A binder for this site on DNA polymerase sigma from Methanoregula has to satisfy two kinds of chemistry at once. Hydrophobic side chains, which favor burial, lie among acidic and basic ones, which need water or a polar partner. Covering the first kind risks stranding the second.

The target sequence, possibly a single domain of the protein, is: MTSDRVLDLFYTEAVPVIRRVFFPEKVLVFGSRVKGTALENSDIDVIIIADFFRDIPFVNRAALVMKSVPFNRHVDYLCYTPDEFERTKDRSLILRDAAAYAVNVTG

The starting design, a 73-residue helical minibinder, is: MSLADRVVEALIRAGYEKELINNLMQLFGKAFRKAGNKEELYEYFTGYAKAEVRSFGRDVEAFEKLFLSVLNQ

Structure prediction before any mutation:
Amino acid sequence: MTSDRVLDLFYTEAVPVIRRVFFPEKVLVFGSRVKGTALENSDIDVIIIADFFRDIPFVNRAALVMKSVPFNRHVDYLCYTPDEFERTKDRSLILRDAAAYAVNVTG
Amino acid sequence: MSLADRVVEALIRAGYEKELINNLMQLFGKAFRKAGNKEELYEYFTGYAKAEVRSFGRDVEAFEKLFLSVLNQ
């Protein structure tokens, strides 16, 4: 349970679908809604780490997730295989910043 | 071919790592949804992207010129 209604809805409606379709090793939520600085129309920022993505060109992954996981708000997905995530997590400013506060919602 | 596709292609041709391209295209999407014209898109995207570009060891000015070139196609 969070103080953000949009996040609560995402956790109850979208995360189970993500889990069922992509079999992720990890699902992390970050960005303004998690930090408590979100506006009403702010996006949800999500990292999905799944071996499922190995055979999917990286440029197609976010669109595939959006198409496969219905939700009533735009979600910005960053999609990695476990190996890709390990290679980039300490190099990427986005991921280093998120690491300080991201919420693990994998289950 | 969409603008987003042209950006991805240009970054690939310039030798950018797939992980950096992935992260940059997420920032491009944010900039694209906010911008009302090409000038704003340039300013928002390059503004959002420069720290990430730098953190992967890439030249920010080279990135900015590359994107401007794509915008002017």
């Amino acid at each position: 349970m969070t103080s953000d209604r949009v996040l609560d809805l995402f956790y109850t409606e979208a995360v189970p679908v993500i889990r069922r379709v992509f079999f992720p090793e990890k699902v992390l939520v970050f960005g303004s809604r998690v930090k408590g600085t979100a506006l009403e129309n702010s996006d949800i920022d999500v990292i999905i780490i799944a071996d499922f993505f190995r055979d999917i060109p990286f440029v197609n992954r976010a669109a595939l997730v959006m198409k496969s996981v219905p939700f009533n708000r735009h979600v910005d997905y960053l999609c990695y295989t476990p190996d890709e995530f390990e290679r980039t997590k300490d190099r990427s400013l986005i991921l280093r910043d998120a690491a300080a506060y991201a919420v693990n919602v994998t289950g | 071919m969409s603008l987003a596709d042209r950006v991805v292609e240009a970054l690939i041709r310039a030798g950018y790592e797939k992980e950096l391209i992935n992260n940059l295209m997420q920032l491009f999407g944010k900039a694209f949804r906010k911008a009302g014209n090409k000038e704003e898109l340039y300013e928002y995207f390059t503004g959002y992207a420069k720290a990430e570009v730098r953190s992967f060891g890439r030249d920010v000015e080279a990135f900015e010129k590359l994107f401007l070139s794509v915008l002017n196609q």

All structures here are computed, so read every effect on binding as a prediction rather than a measurement. Each round makes substitutions in the reference, the best design so far, beginning with the starting design.

## Round 1: E17S and N23D

What happens with E17S, in the loop before binder helix 2, and N23D, within that helix? Predicted affinity decreases, and the variant has no reliable modeled placement. In the reference, Glu17 forms a salt bridge with target Arg91, while Asn23 hydrogen-bonds to target Tyr80 and Ser92. Serine lacks the charge and aspartate lacks the amide donor, so either could be responsible.

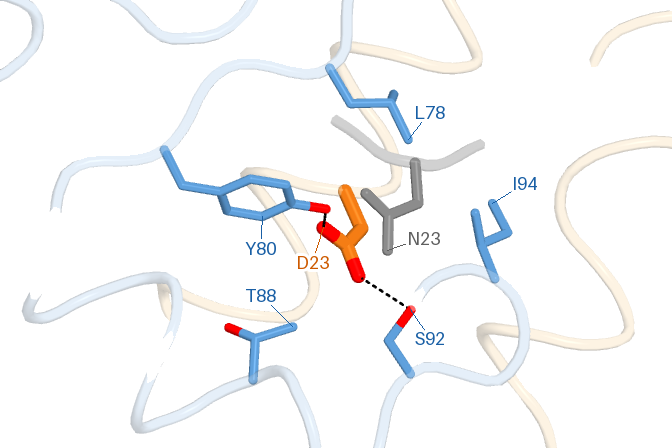
N23D near target Tyr80, Thr88 and Ser92, with the old side chain gray, the new one orange and target residues blue. Here and below, any dashes link polar atoms that lie close in one sampled model; only those that persist from model to model count as bonds in the text.

## Round 2: L27D and R33K

How does helix 2 respond to L27D with R33K? Predicted affinity decreases sharply, leaving no dependable pose. Binder Leu27 normally rests on target Ile94, an unlikely partner for a carboxylate. Binder Arg33 pairs with target Asp43 and Asp76 and hydrogen-bonds to His74; lysine keeps the charge but offers fewer bonding directions. The two effects cannot be separated.

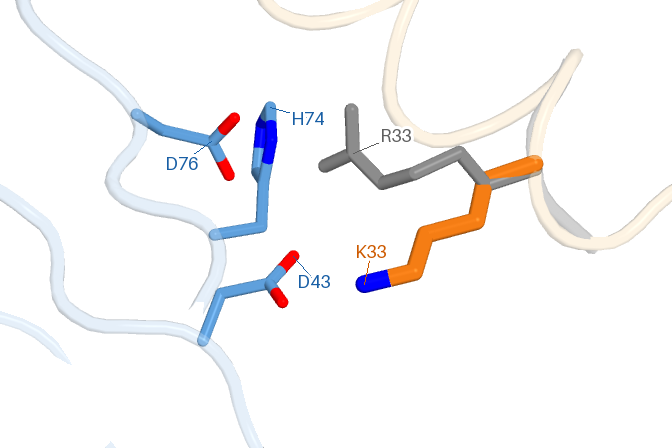
R33K overlaid on the reference pose, beside target Asp43, His74 and Asp76.

## Round 3: N22F and R33L

What if helix 2 receives two hydrophobic residues, through N22F and R33L? There is a large decrease in predicted affinity, and docking becomes uncertain. Phenylalanine cannot reproduce the hydrogen bond from binder Asn22 to the backbone of target Cys79, nor can leucine make Arg33's salt bridges. Either polar loss might matter.

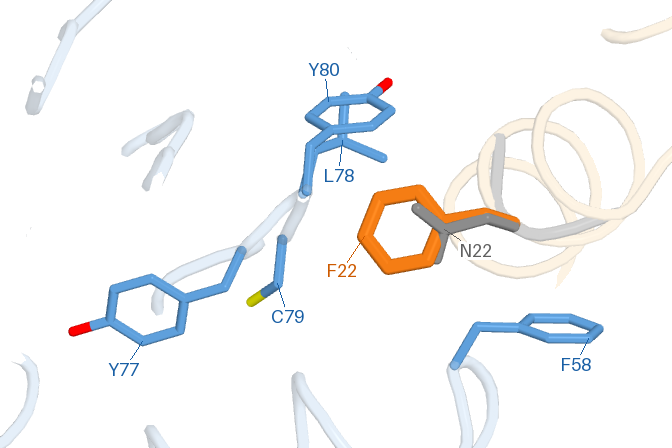
N22F overlaid on the reference pose, near target Phe58, Leu78 and Cys79.

## Round 4: L20E

What does L20E, early in helix 2, do? Predicted affinity is essentially unchanged. Binder Leu20 has no lasting contact with the target, whereas glutamate forms a salt bridge with target Arg91. Other contacts come and go, including a loss of packing between binder Ile21 and target Phe58, which may offset the new charge pair. Leu20 stays.

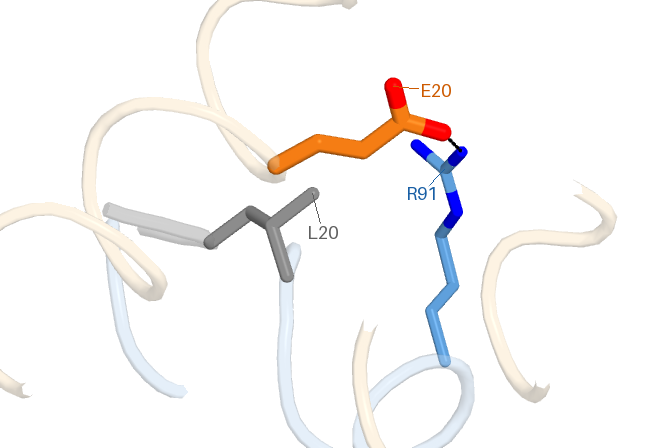
L20E beside target Arg91.

## Round 5: L27I

Does swapping leucine for its isomer, L27I, matter in mid-helix 2? Predicted affinity decreases, and the complex is no longer modeled with confidence. Binder Leu27 lies against target Ile94. Isoleucine is similarly hydrophobic but branches closer to the backbone and suits helices less well, so shape probably counts here as well as hydrophobicity.

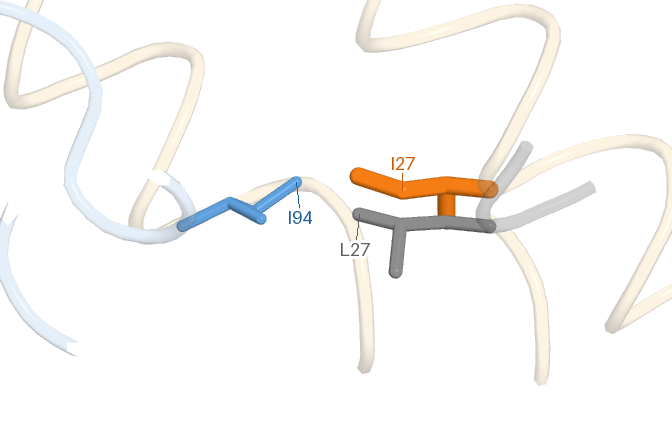
L27I beside target Ile94.

## Round 6: N23R

How does a long, positive side chain fare in helix 2 with N23R? Predicted affinity decreases steeply, with no trustworthy pose. The compact amide of binder Asn23 bonds to the hydroxyls of target Tyr80 and Ser92. Arginine also donates hydrogen bonds, but it may overshoot these partners and brings positive charge toward target Arg91.

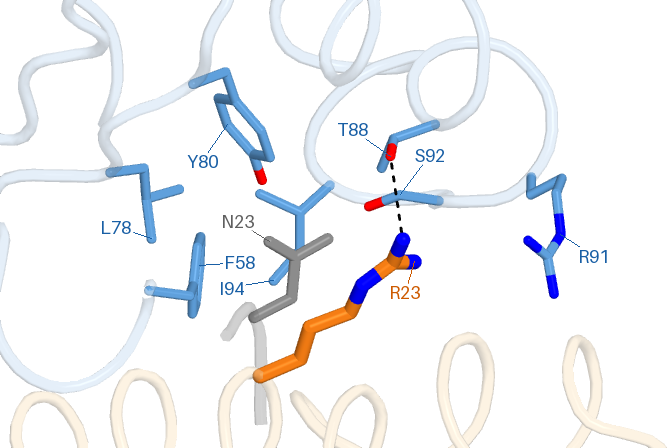
N23R among target Tyr80, Thr88, Arg91 and Ser92.

## Round 7: R33K and E52F

What follows from combining R33K in helix 2 with E52F in helix 3? The result is a large decrease in predicted affinity and an unresolved binding mode. Binder Glu52 hydrogen-bonds to target Ser92 and to the backbone of Leu93 and Ile94, which a phenyl ring cannot do. That is a plausible cause, although lysine could also disturb Arg33's bonds to the target aspartates.

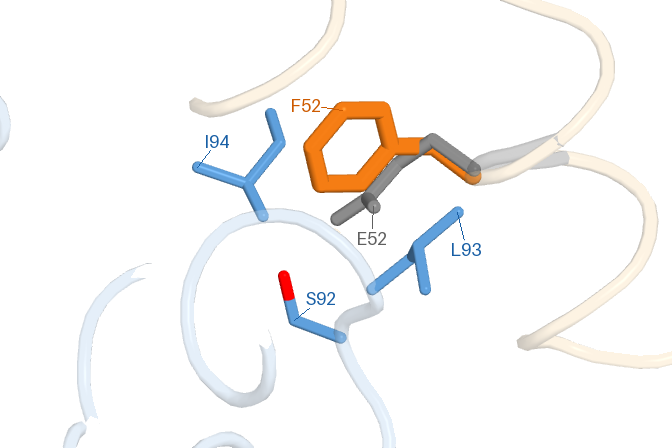
E52F overlaid on the reference pose, beside target Ser92, Leu93 and Ile94.

## Round 8: N23Y

What about an aromatic residue in helix 2, N23Y? Predicted affinity decreases strongly, and no convincing pose emerges. Tyrosine's hydroxyl sits at the far end of a rigid ring, probably misplaced for the bonds binder Asn23 makes to target Tyr80 and Ser92. Together with the aspartate and arginine variants, this suggests a preference for a small, neutral polar group.

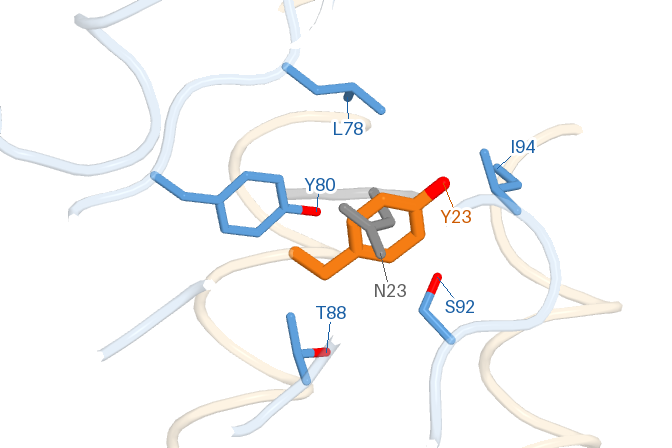
N23Y near target Tyr80, Thr88 and Ser92.

## Round 9: R58L

What is the effect of R58L, in the loop after helix 3? Predicted affinity increases, and this variant becomes the reference. Neither arginine nor leucine makes a sustained target contact. Elsewhere, binder Asn23 trades its bond to target Ser92 for one to Thr88, and binder Gln26 gains packing on target Cys79, while some other packing disappears. These contacts do not clearly explain the gain, which may be indirect.

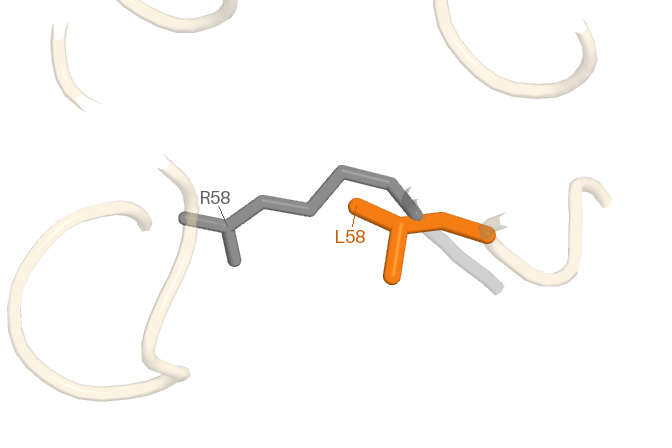
R58L, with no target residue close enough to be drawn.

## Round 10: L20E with Leu58

How does L20E behave in helix 2 now that the binder carries Leu58? This time predicted affinity decreases greatly, and the binder finds no secure placement. Leu20 still has no persistent target contact, so the interface offers no explanation. The same substitution was neutral in round 4, a warning that tolerance can depend on the rest of the sequence.

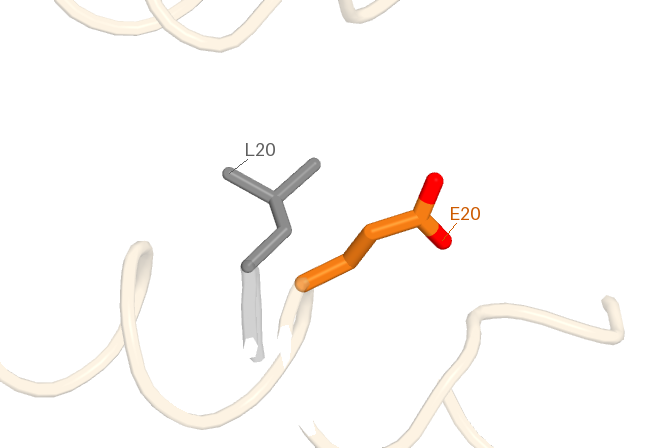
L20E overlaid on the reference pose, with no target residue close enough to be drawn.

## Round 11: N22A and A51L

What comes of shrinking a helix 2 residue, N22A, while enlarging one in helix 3, A51L? Predicted affinity decreases. In this reference, binder Asn22 rests on target Phe58; alanine only grazes Phe58 and Leu78. Binder Leu51 presses on target Leu93, which Ala51 hardly reaches. The pose shifts, and binder Asn23 loses its bond to target Thr88, so the added packing apparently fails to cover the losses.

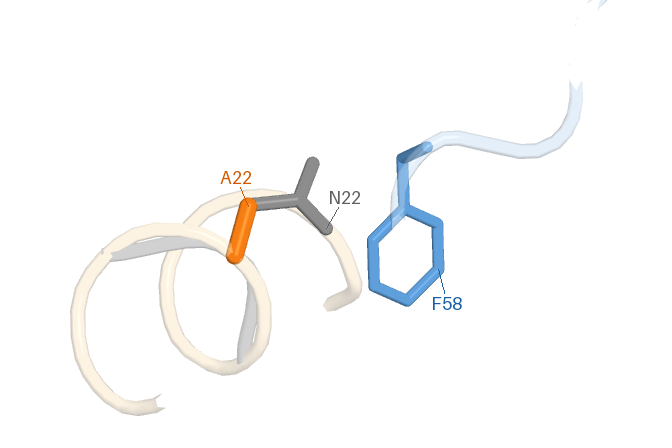
N22A near target Phe58, with the old binder overlaid on the new pose.

## Round 12: E19L and A51I

How do E19L in helix 2 and A51I in helix 3 perform together? A large decrease in predicted affinity follows. Binder Leu19 contacts target Tyr80, Glu84 and Thr88 but gives up Glu19's salt bridge to Arg87. Binder Ile51 settles against target Leu93, and again the pose moves. Replacing a charge pair with a hydrocarbon in polar surroundings may be costly, though Ile51 could share the blame.

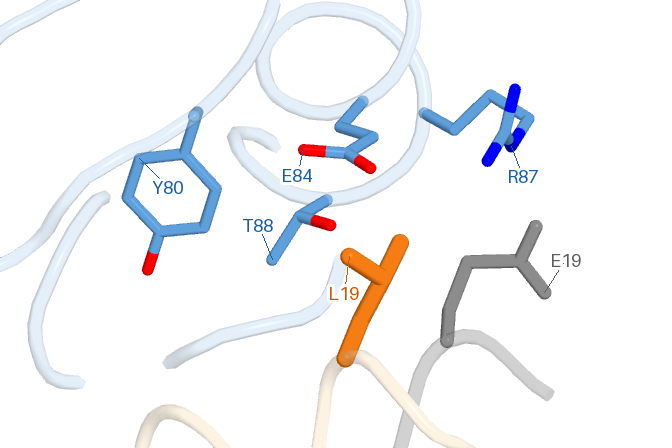
E19L beside target Tyr80, Glu84, Arg87 and Thr88.

## Round 13: R33M and E52F

What does R33M in helix 2 do alongside E52F in helix 3? Predicted affinity decreases heavily, and the docking is unreliable. In this reference, binder Arg33 lies against target Met66, a contact methionine might plausibly keep. Glu52 still bonds to target Ser92 and the backbone of Leu93 and Ile94. Both E52F variants fare badly, casting suspicion on the loss of that carboxylate, but both also alter position 33.

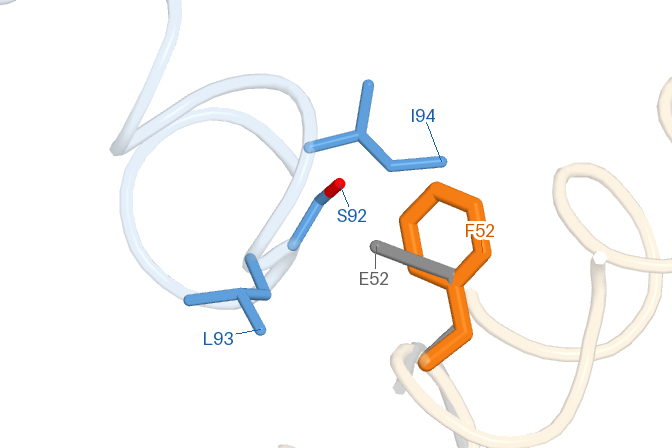
E52F overlaid on the reference pose, near target Ser92, Leu93 and Ile94.

## Round 14: N22R and K30N

What if positive charge moves along helix 2, through N22R and K30N? Predicted affinity decreases by a wide margin, without a credible pose. Asparagine cannot replace the salt bridge from binder Lys30 to target Asp76. Arginine, meanwhile, may be too bulky where binder Asn22 meets target Phe58. Either could contribute.

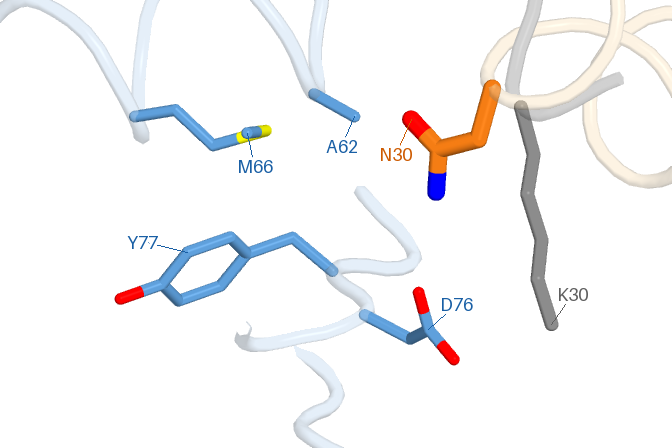
K30N overlaid on the reference pose, near target Met66, Asp76 and Tyr77.

## Round 15: V7T

Does adding a hydroxyl to helix 1 with V7T make a difference? Predicted affinity decreases. Neither residue holds a contact with the target, yet binder Ala4, Glu19 and Gln26 lose packing on target Val59, Arg87 and Cys79, respectively, while helix 3 gains contacts. The polar group may alter how the binder's helices sit together, but the cause is unclear.

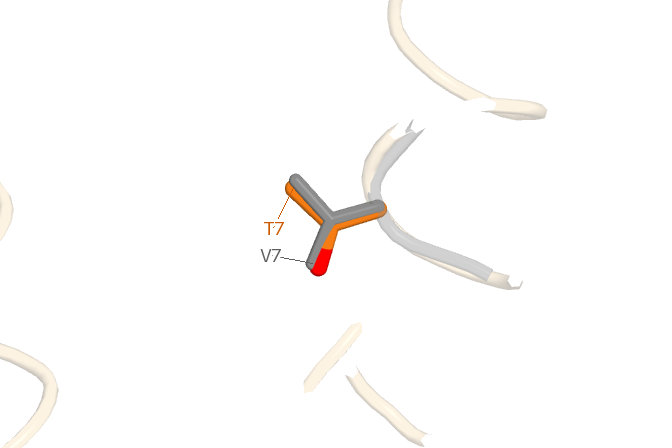
V7T, with the old binder overlaid on the new pose and no target residue close enough to be drawn.

## Round 16: Q26F and N37S

How does the binder fare with Q26F in helix 2 and N37S in the following loop? Predicted affinity increases greatly, making this the new reference. Binder Gln26 touches target Phe58, Leu78 and Cys79 and bonds to the Cys79 backbone. In a shifted pose, Phe26 instead lies across target Phe30, Asp45, Asp76, Tyr77 and Leu78, all on strands. A broad ring plausibly suits this sheet surface. Binder position 37 has no regular target contact before or after, but without separate variants the gain belongs to the pair.

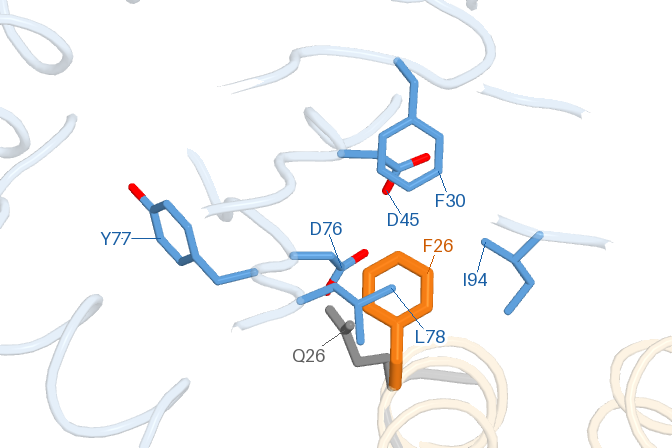
Q26F beside target Phe30, Asp45, Asp76, Tyr77 and Leu78, with the old binder overlaid on the new pose.

## Round 17: E17D and Y44R

What results from E17D in the first loop and Y44R in helix 3? Predicted affinity holds about steady, so neither is kept. Binder Asp17 preserves glutamate's salt bridge to target Arg91, and binder Glu19 gains one to the same residue. Position 44 makes no consistent target contact either way. At position 17, charge seems more important than length.

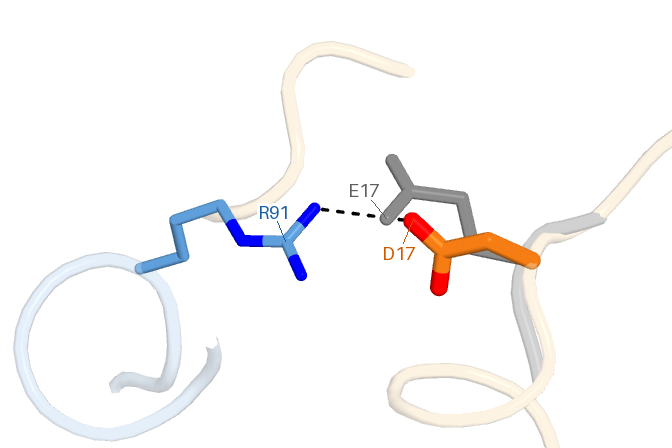
E17D beside target Arg91.

## Round 18: K30E and A51K

What happens when K30E reverses a charge in helix 2 and A51K adds one to helix 3? Predicted affinity decreases substantially. Binder Lys30 bridges target Asp45 and Asp76, whereas Glu30 engages neither. Lys51, replacing an alanine that just brushes target Leu93, takes over both salt bridges and touches Ile94. Restoring the pairs is not enough, perhaps because Glu30 puts negative charge near an acidic patch.

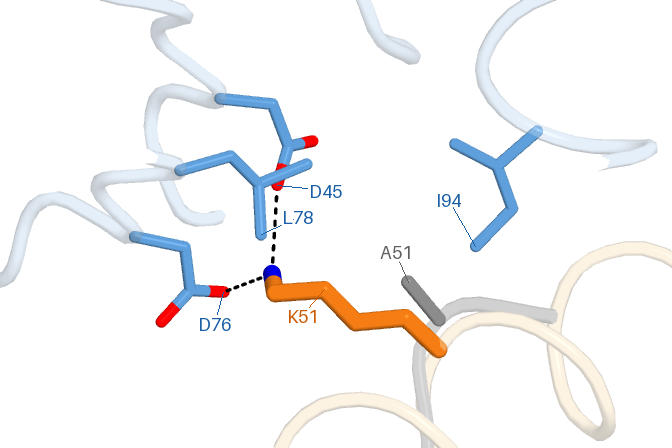
A51K near target Asp45, Asp76 and Ile94, with the old binder overlaid on the new pose.

## Round 19: E19K

What does the charge reversal E19K do near the start of helix 2? Predicted affinity decreases. Binder Lys19 still touches target Thr88, but Glu19's salt bridge to Arg87 gives way to like charges near Arg87 and Arg91. Neighboring binder Lys18 also loses its salt bridge to target Glu84. Both the leucine and lysine variants are consistent with a preference for an acid here.

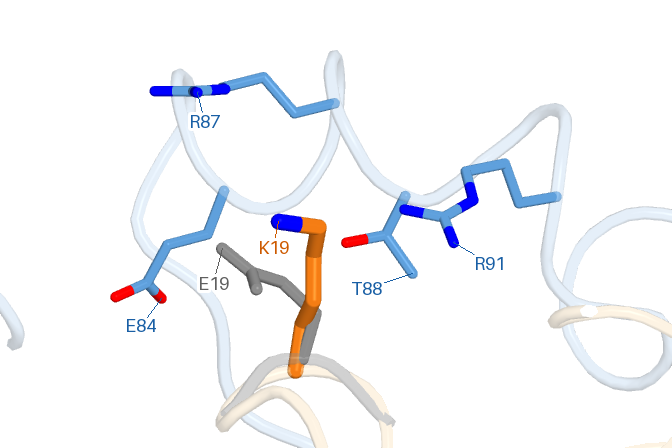
E19K beside target Glu84, Arg87, Thr88 and Arg91.

## What the predictions favor

The best design overall comes from round 16 and carries Q26F, N37S and R58L. Its modeled interface is confident, and its predicted affinity is far above that of the starting design.

Its sequence is: MSLADRVVEALIRAGYEKELINNLMFLFGKAFRKAGSKEELYEYFTGYAKAEVRSFGLDVEAFEKLFLSVLNQ

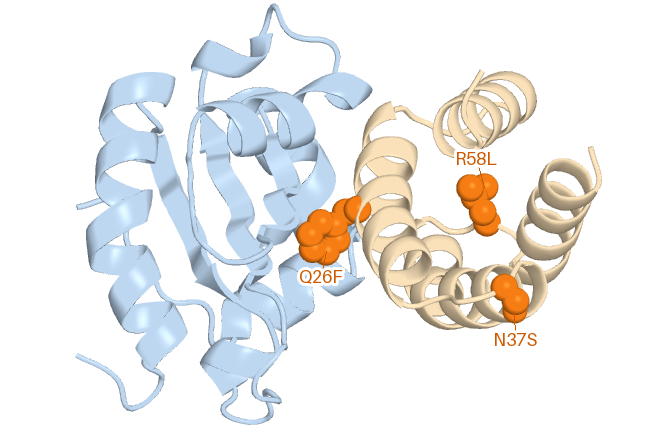
The whole final complex, with the target pale blue, the binder pale orange and side chains that differ from the start as orange spheres.

Binder helix 2 carries most of the interface. The predictions favor an aromatic ring at position 26 over the target's strands (tested only with Ser37), and leucine at 27 against target Ile94. Binder Val8 and Ile21 cover target Val59 and Phe58.

Around this core, the models favor matched charges: acids at binder positions 17 and 19 for target Arg91 and Arg87, Lys18 for target Glu84, and Lys30 and Arg33 for target Asp45, Asp76 and Asp43. Binder Asn22 and Asn23 supply compact hydrogen-bonding groups for the target's Cys79 backbone, Tyr80 and Ser92. From helix 3, Glu52 bonds to target Ser92 and the adjoining backbone. Away from the interface, Leu58 and Val7 are preferred.

The predictions disfavor large side chains at binder position 23, isoleucine at 27 and positive charge at 19. Replacing residues 22, 30, 33 or 52, or enlarging Ala51, also looks risky, although that evidence comes only from paired substitutions.